# Pairing with exposed strand edges: a minibinder for an ABC transporter subunit

An exposed β-strand poses a double problem: its backbone needs hydrogen-bond partners in the proper register, while the nonpolar side chains beside it need cover from water. The target here, a sequence from a Paenibacillus ABC transporter ATP-binding protein, presented such strands to a 90-residue minibinder.

Target sequence: MDLFSRERLLASISELVRRPDAPTLIYVTHHTEEIVPELGHALLLRRGQAFRSGPVSEVLTSNSLSEFFEAPVAVERHDGRVYVRAI

Starting binder: MSEIKKPLLLPKDIKKIRIRFLNGSREPIEFEFDSDSPDPNKLVLPFDESTEEIELELTAIDRNGNEITYDVKIFIDDDGNLIILVRRKR

Computed backbone of the complex, before any changes:
Amino acid sequence: MDLFSRERLLASISELVRRPDAPTLIYVTHHTEEIVPELGHALLLRRGQAFRSGPVSEVLTSNSLSEFFEAPVAVERHDGRVYVRAI
Amino acid sequence: MSEIKKPLLLPKDIKKIRIRFLNGSREPIEFEFDSDSPDPNKLVLPFDESTEEIELELTAIDRNGNEITYDVKIFIDDDGNLIILVRRKR
Repeated sequence: MDLFSRERLLASISELVRRPDAPTLIYVTHHTEEIVPELGHALLLRRGQAFRSGPVSEVLTSNSLSEFFEAPVAVERHDGRVYVRAI
Repeated sequence: MSEIKKPLLLPKDIKKIRIRFLNGSREPIEFEFDSDSPDPNKLVLPFDESTEEIELELTAIDRNGNEITYDVKIFIDDDGNLIILVRRKR
């Protein structure tokens, strides 16, 4: 999926999940920058198995993701999107 | 089995999601959603770059206890595209 198709999909997801009749939605990704702020729960999968689960605010932190990646990382948020940088 | 890169959409009145990994020995993971809570029934599954394939069974349970179960297969194809294959089991 190219860049514009991805951003269009993410915008559609954000719009859909803000509706009062929104469906239950599961989004699968290997790019943390695809995680829109309306996604409230996370399940980290490492080597195809559950690693850690819970609210996004607890799971997608610098400490948690450093354990997940087995390397020090910094988590940065811009407009609610999650960016990860090796440190 | 039909495939595309898109979110999995489930009915709106789901109170619990159970995920069981078909190639693992771990216990199922359960998410409970309080229908009276402002918490969104929205789940993201980030996975690491070393993961070749994920096979799981996903069960959605509504407020009346009705269950819908899916087989889900997730992988990255040779072109680097995320592929999600879903089949309703029952």

All structures and effects on binding were computed, and are plausible estimates rather than measurements.

Initially, binder residues 42–46 ran between target segments 25–29 and 41–45, pairing with both, while binder residues 8–10 paired with target Thr24 and Ile26. Each step introduced mutations into the best binder so far, called the reference.

## Step 1: Leu8Ile and Asn41Asp

The model suggested that Leu8Ile with Asn41Asp greatly enhanced recognition. Binder Ile8 kept the backbone hydrogen bond to target Ile26 but no longer packed against it. Binder Asp41 added a hydrogen bond to target Thr24, whose hydroxyl suits a carboxylate, although neither mutation was tested alone. This variant became the reference.

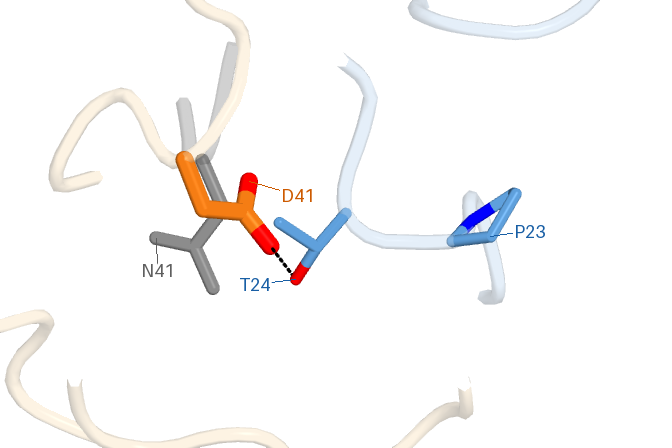
Asn41Asp, with the old side chain gray, the new one orange, and target Pro23 and Thr24 blue. In every panel, a dashed line is a polar contact in that particular model; the description keeps to bonds found in a majority of the models.

## Step 2: Glu3Leu, Val44Ile and Phe47Leu

For Glu3Leu, Val44Ile and Phe47Leu, the prediction was much weaker binding. Binder Val44 had nestled against target Tyr27, Ile35, Leu39 and Ala42. Isoleucine retained only the backbone bonds, suggesting little room for its extra carbon. Binder Leu47 lost packing against target Thr29, while position 3 had been peripheral. The reference stood.

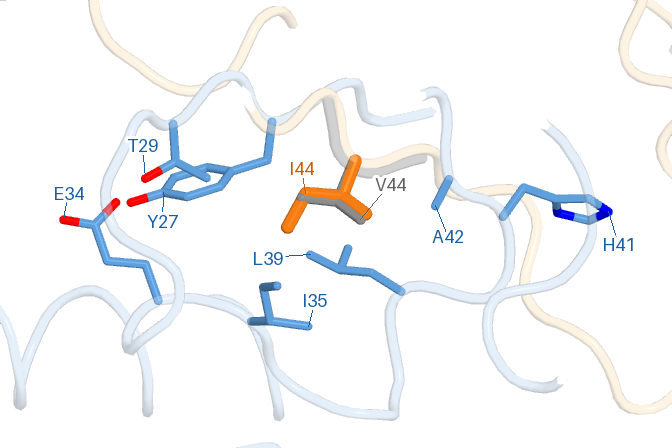
Val44Ile near target Tyr27, Ile35, Leu39 and Ala42.

## Step 3: Lys5Leu, Arg26Lys and Ile74Asn

When Lys5Leu, Arg26Lys and Ile74Asn were introduced, predicted binding declined sharply, and they were dropped. No reliable pose emerged. In the reference, binder Lys5 formed a salt bridge with target Glu34, binder Arg26 bonded to the backbone of target Ala50, and binder Ile74 covered target Val28. Losing the charge pair or the nonpolar cover could have contributed.

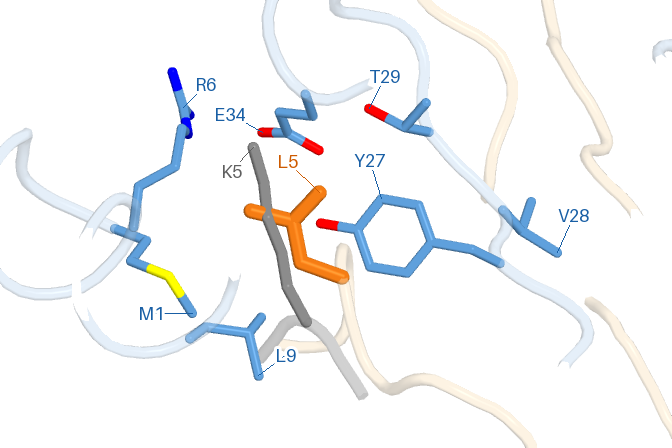
Lys5Leu near target Tyr27, Thr29 and Glu34.

## Step 4: Pro40Glu and Lys42Met

With Pro40Glu and Lys42Met, the modelled complex seemed far more loosely bound. Binder position 40 still only grazed target His41. Methionine, lacking lysine's amine, lost the hydrogen bond to the backbone of target Pro23, along with packing against target Val17 and Ala22 and a backbone bond to target Gly40. These losses offered a plausible explanation, and neither mutation was kept.

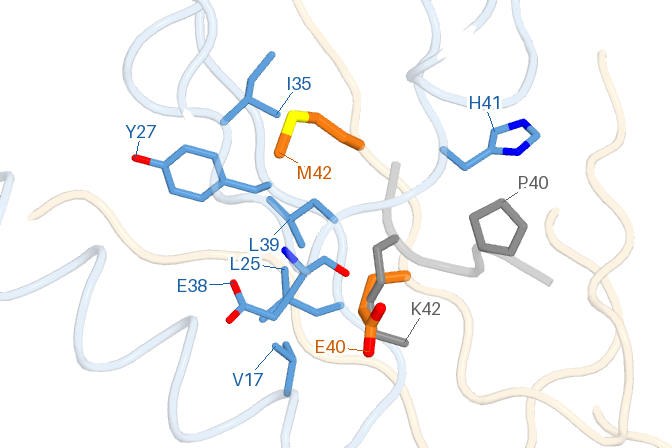
Lys42Met and Pro40Glu near target Val17, Leu39 and His41, with the reference overlaid.

## Step 5: Arg26Lys, Lys42Glu and Phe47Trp

The model suggested that Arg26Lys, Lys42Glu and Phe47Trp severely hindered recognition. The binder could not be placed with confidence. Glutamate cannot donate lysine's hydrogen bond to the carbonyl of target Pro23, and tryptophan may have crowded target Val28 and His30. The reference remained.

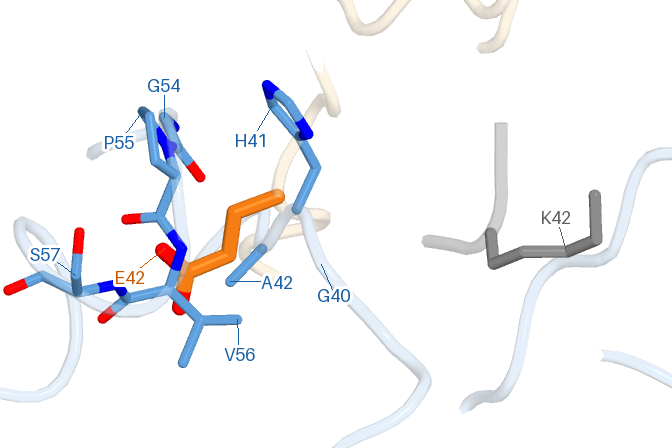
Lys42Glu overlaid on the reference pose, near target Gly40, His41 and Ala42.

## Step 6: Lys12Val, Asp41Asn and Leu58Asp

For Lys12Val, Asp41Asn and Leu58Asp, the predicted result was a large loss of binding, without a dependable pose. Binder Leu58 had rested against target Ile26, where burying a carboxylate would probably be costly. Asp41Asn undid an earlier mutation, while binder Lys12 had scarcely reached target Asp21. All were discarded.

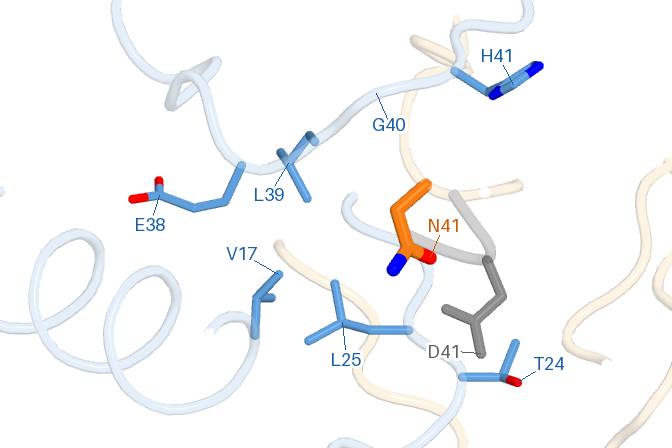
Asp41Asn overlaid on the reference pose, near target Thr24 and Leu25.

## Step 7: Lys5Glu, Pro11Ala and Leu82Ile

When Lys5Glu, Pro11Ala and Leu82Ile were introduced, predicted binding held roughly steady, so the reference was retained. The salt bridge to target Glu34 disappeared, but binder Ala11 paired with the backbone of target Thr24, and binder Ile82 packed along target residues 28–30. Either the salt bridge mattered little or these gains offset it.

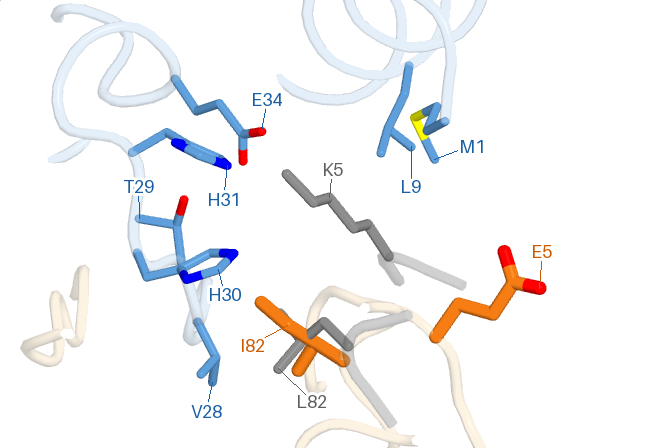
Leu82Ile and Lys5Glu near target Val28, Thr29, His30 and Glu34.

## Step 8: Pro11Tyr and Asp41Asn

With Pro11Tyr and Asp41Asn, the computed complex seemed much looser. The binder adopted a different pose: both positions left target Thr24, with Tyr11 settling against target residues 28–30 and Asn41 pairing with target Val28. The new contacts apparently could not replace the original strand register, and the pair was dropped.

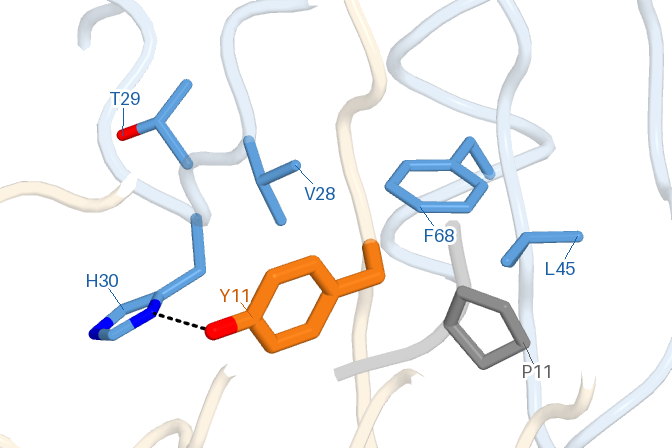
Pro11Tyr near target Val28, Thr29 and His30, with the reference overlaid.

## Step 9: Phe33Ile, Pro40Ala and Leu45Met

The model suggested that Phe33Ile, Pro40Ala and Leu45Met enhanced recognition. Binder Ala40 packed against target His41, which proline had only brushed. Binder Met45 preserved leucine's backbone bonds and its packing against target Ile26, Val28, Leu43 and Leu45, while position 33 remained marginal. More flexible residues may have eased the fit, even though hydrogen bonds to target Pro23 and Thr24 were lost. This became the reference.

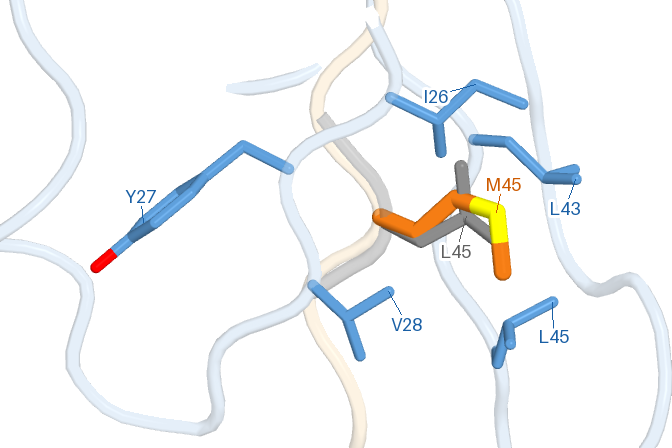
Leu45Met among target Ile26, Val28, Leu43 and Leu45.

## Step 10: Leu10Ser, Phe31His and Leu43Trp

For Leu10Ser, Phe31His and Leu43Trp, the prediction was reduced binding. Binder Ser10 let go of target Thr24, and binder residues 7–9 also lost contacts, as though that strand were peeling away. Binder His31 kept only its contact with target Leu43. The bulky binder Trp43 reached target Leu43 and Ser53 but left target Ile26. None was carried forward.

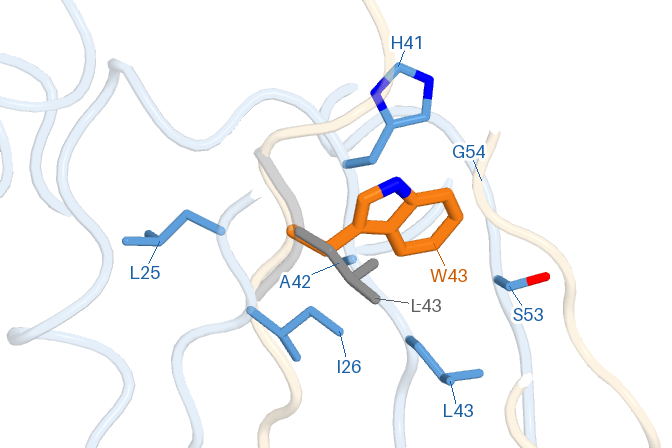
Leu43Trp near target Ile26, His41, Leu43 and Ser53.

## Step 11: Ile33Lys, Lys42His and Phe47Leu

When Ile33Lys, Lys42His and Phe47Leu were introduced, predicted binding declined. Binder Lys33 gained a hydrogen bond to target Thr24, and binder His42 added contacts with target Thr24 and Leu25. Binder Leu47 stopped packing against target Thr29. This mixed exchange did not readily explain the decline, and the reference stood.

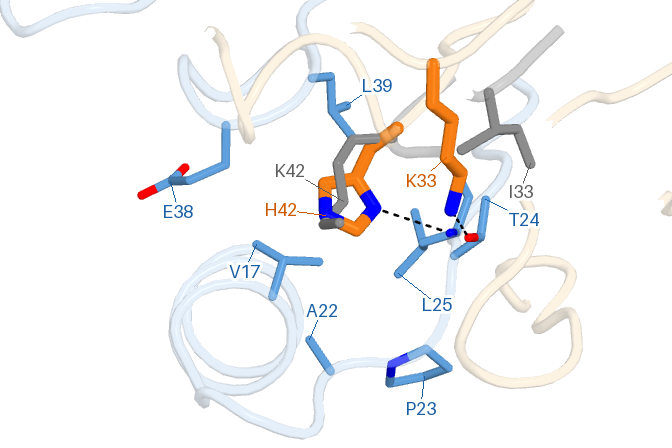
Lys42His and Ile33Lys near target Val17, Thr24, Leu25 and Leu39.

## Step 12: Asn23Ala, Leu43Asn and Thr51Asn

With Asn23Ala, Leu43Asn and Thr51Asn, the modelled complex seemed far less tightly bound, and its geometry was uncertain. Binder Leu43 had lain against target Ile26, His41 and Ala42, where a polar amide would probably be poorly satisfied. Binder Thr51's bond to the backbone of target Arg47 was also at stake, whereas position 23 had made little contact. The variant was set aside.

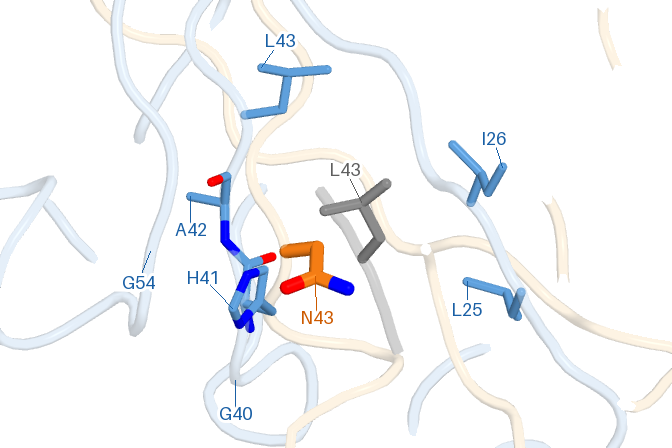
Leu43Asn overlaid on the reference pose, near target Ile26, His41 and Ala42.

## Step 13: Leu9Glu, Ala40Asp and Ile76Leu

The model suggested that Leu9Glu, Ala40Asp and Ile76Leu strongly hindered recognition, leaving no trustworthy pose. Binder Leu9 had covered target Leu16 and Leu25, a nonpolar patch likely to disfavor glutamate. Binder positions 40 and 76 had touched target His41 and His30, respectively, and may also have contributed. The reference was unchanged.

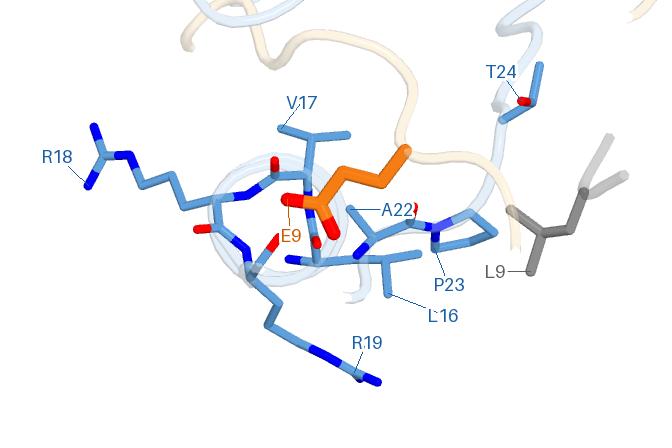
Leu9Glu overlaid on the reference pose, near target Leu16, Val17 and Pro23.

## Step 14: Lys6Asn, Ile29Thr and Leu43Ile

For Lys6Asn, Ile29Thr and Leu43Ile, the prediction was enhanced binding. Binder position 6 traded a salt bridge with target Glu34 for packing against target Val28 and a hydrogen bond to its backbone. Binder Thr29 bonded to target Gln49, where isoleucine had offered no polar group. Binder Ile43, whose β-branching suits strands, kept the backbone pairing and still covered target Ile26. Their contributions could not be separated, and all entered the reference.

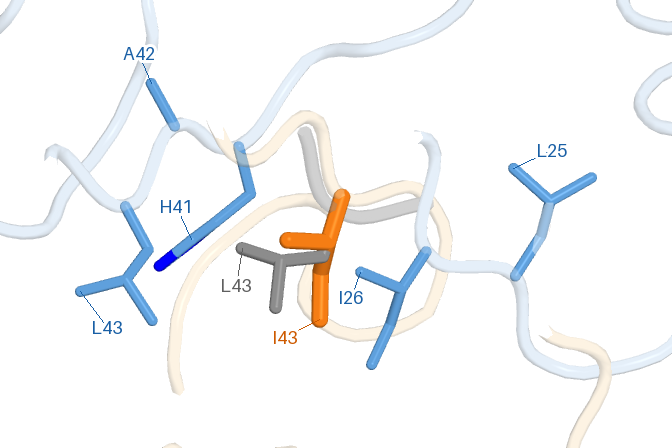
Leu43Ile near target Leu25, Ile26 and His41.

## Step 15: Ile14Met, Phe47Leu and Asn81Asp

When Ile14Met, Phe47Leu and Asn81Asp were introduced, predicted binding hardly moved, and the reference stayed. Binder Leu47 kept its backbone bond to target Thr29 and packed against target Val28 and Leu45, though no longer His30. Binder Asp81 bonded to the backbone of target Met1, while position 14 remained peripheral. This tolerance of leucine suggested that its companion mutations mattered more in steps 2 and 11, although the references differed.

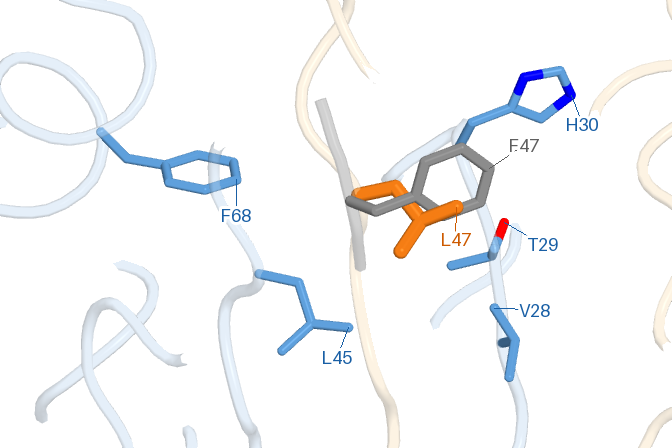
Phe47Leu near target Val28, Thr29, His30 and Leu45.

## Step 16: Ile43Met and Ser50Tyr

With Ile43Met and Ser50Tyr, the modelled complex seemed about as tightly bound. Binder Met43 preserved isoleucine's contacts and also reached target Leu43, so another aliphatic side chain appeared acceptable. Binder position 50 made no lasting contact in either form. Neither mutation was adopted.

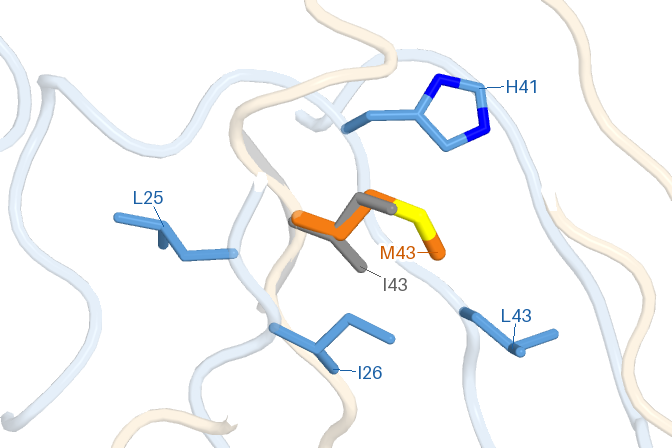
Ile43Met near target Leu25, Ile26, His41 and Leu43.

## Step 17: Asn6Met, Lys42Tyr and Ile43Phe

The model suggested that Asn6Met, Lys42Tyr and Ile43Phe greatly hindered recognition, and no credible arrangement emerged. Methionine could not reproduce asparagine's side-chain hydrogen bond to target Val28, and adjacent aromatic rings may have crowded the binder's central strand. The variant was dropped.

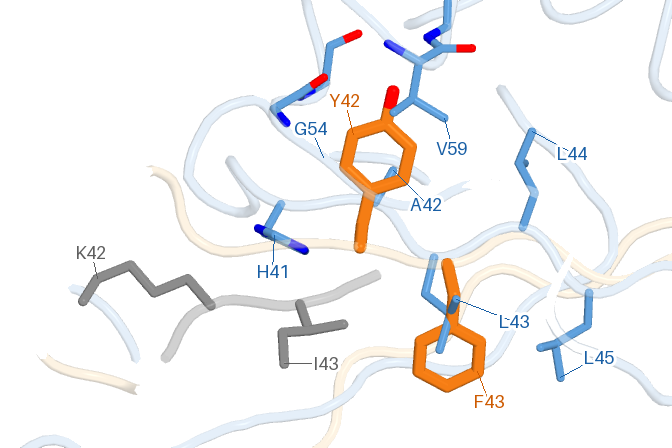
Lys42Tyr and Ile43Phe overlaid on the reference pose, near target His41, Ala42 and Leu43.

## What the target asked of a binder

The best design came from step 14, with a confidently modelled interface and far better predicted binding than the start. It carried Lys6Asn, Leu8Ile, Ile29Thr, Phe33Ile, Pro40Ala, Asn41Asp, Leu43Ile and Leu45Met.

Final binder: MSEIKNPILLPKDIKKIRIRFLNGSREPTEFEIDSDSPDADKIVMPFDESTEEIELELTAIDRNGNEITYDVKIFIDDDGNLIILVRRKR

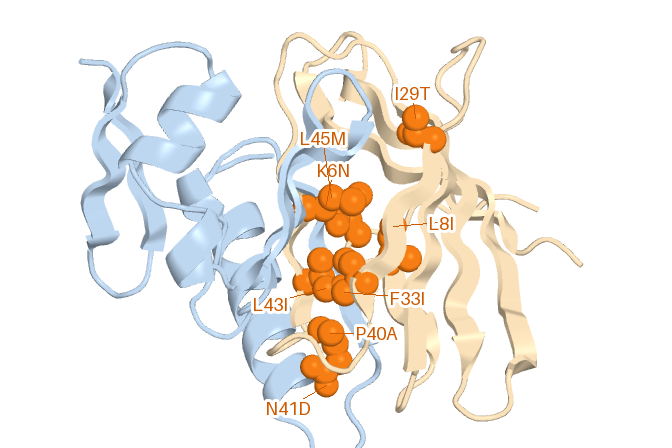
The final complex, with the target pale blue, the binder pale orange and the mutated side chains as orange spheres.

The predictions favored backbone pairing through binder residues 8–10 and 41–48, supported by moderately sized nonpolar side chains. On the binder, that meant leucine at 9 and 10, isoleucine, leucine or methionine at 43, valine at 44, methionine or leucine at 45, and phenylalanine or leucine at 47. The favored designs also held Asp41 and Lys42, and the best added short hydrogen-bonding side chains at 6 and 29.

The predictions disfavored variants that put polar groups at binder positions 9, 10, 43, 58 or 74, placed aromatic rings at 11 or 43, enlarged Val44 or replaced Lys42. Because mutations always came in groups, these preferences remained inferences. Together they pointed to a binder that preserved the strand register and covered target Ile26 and Val28 without crowding them.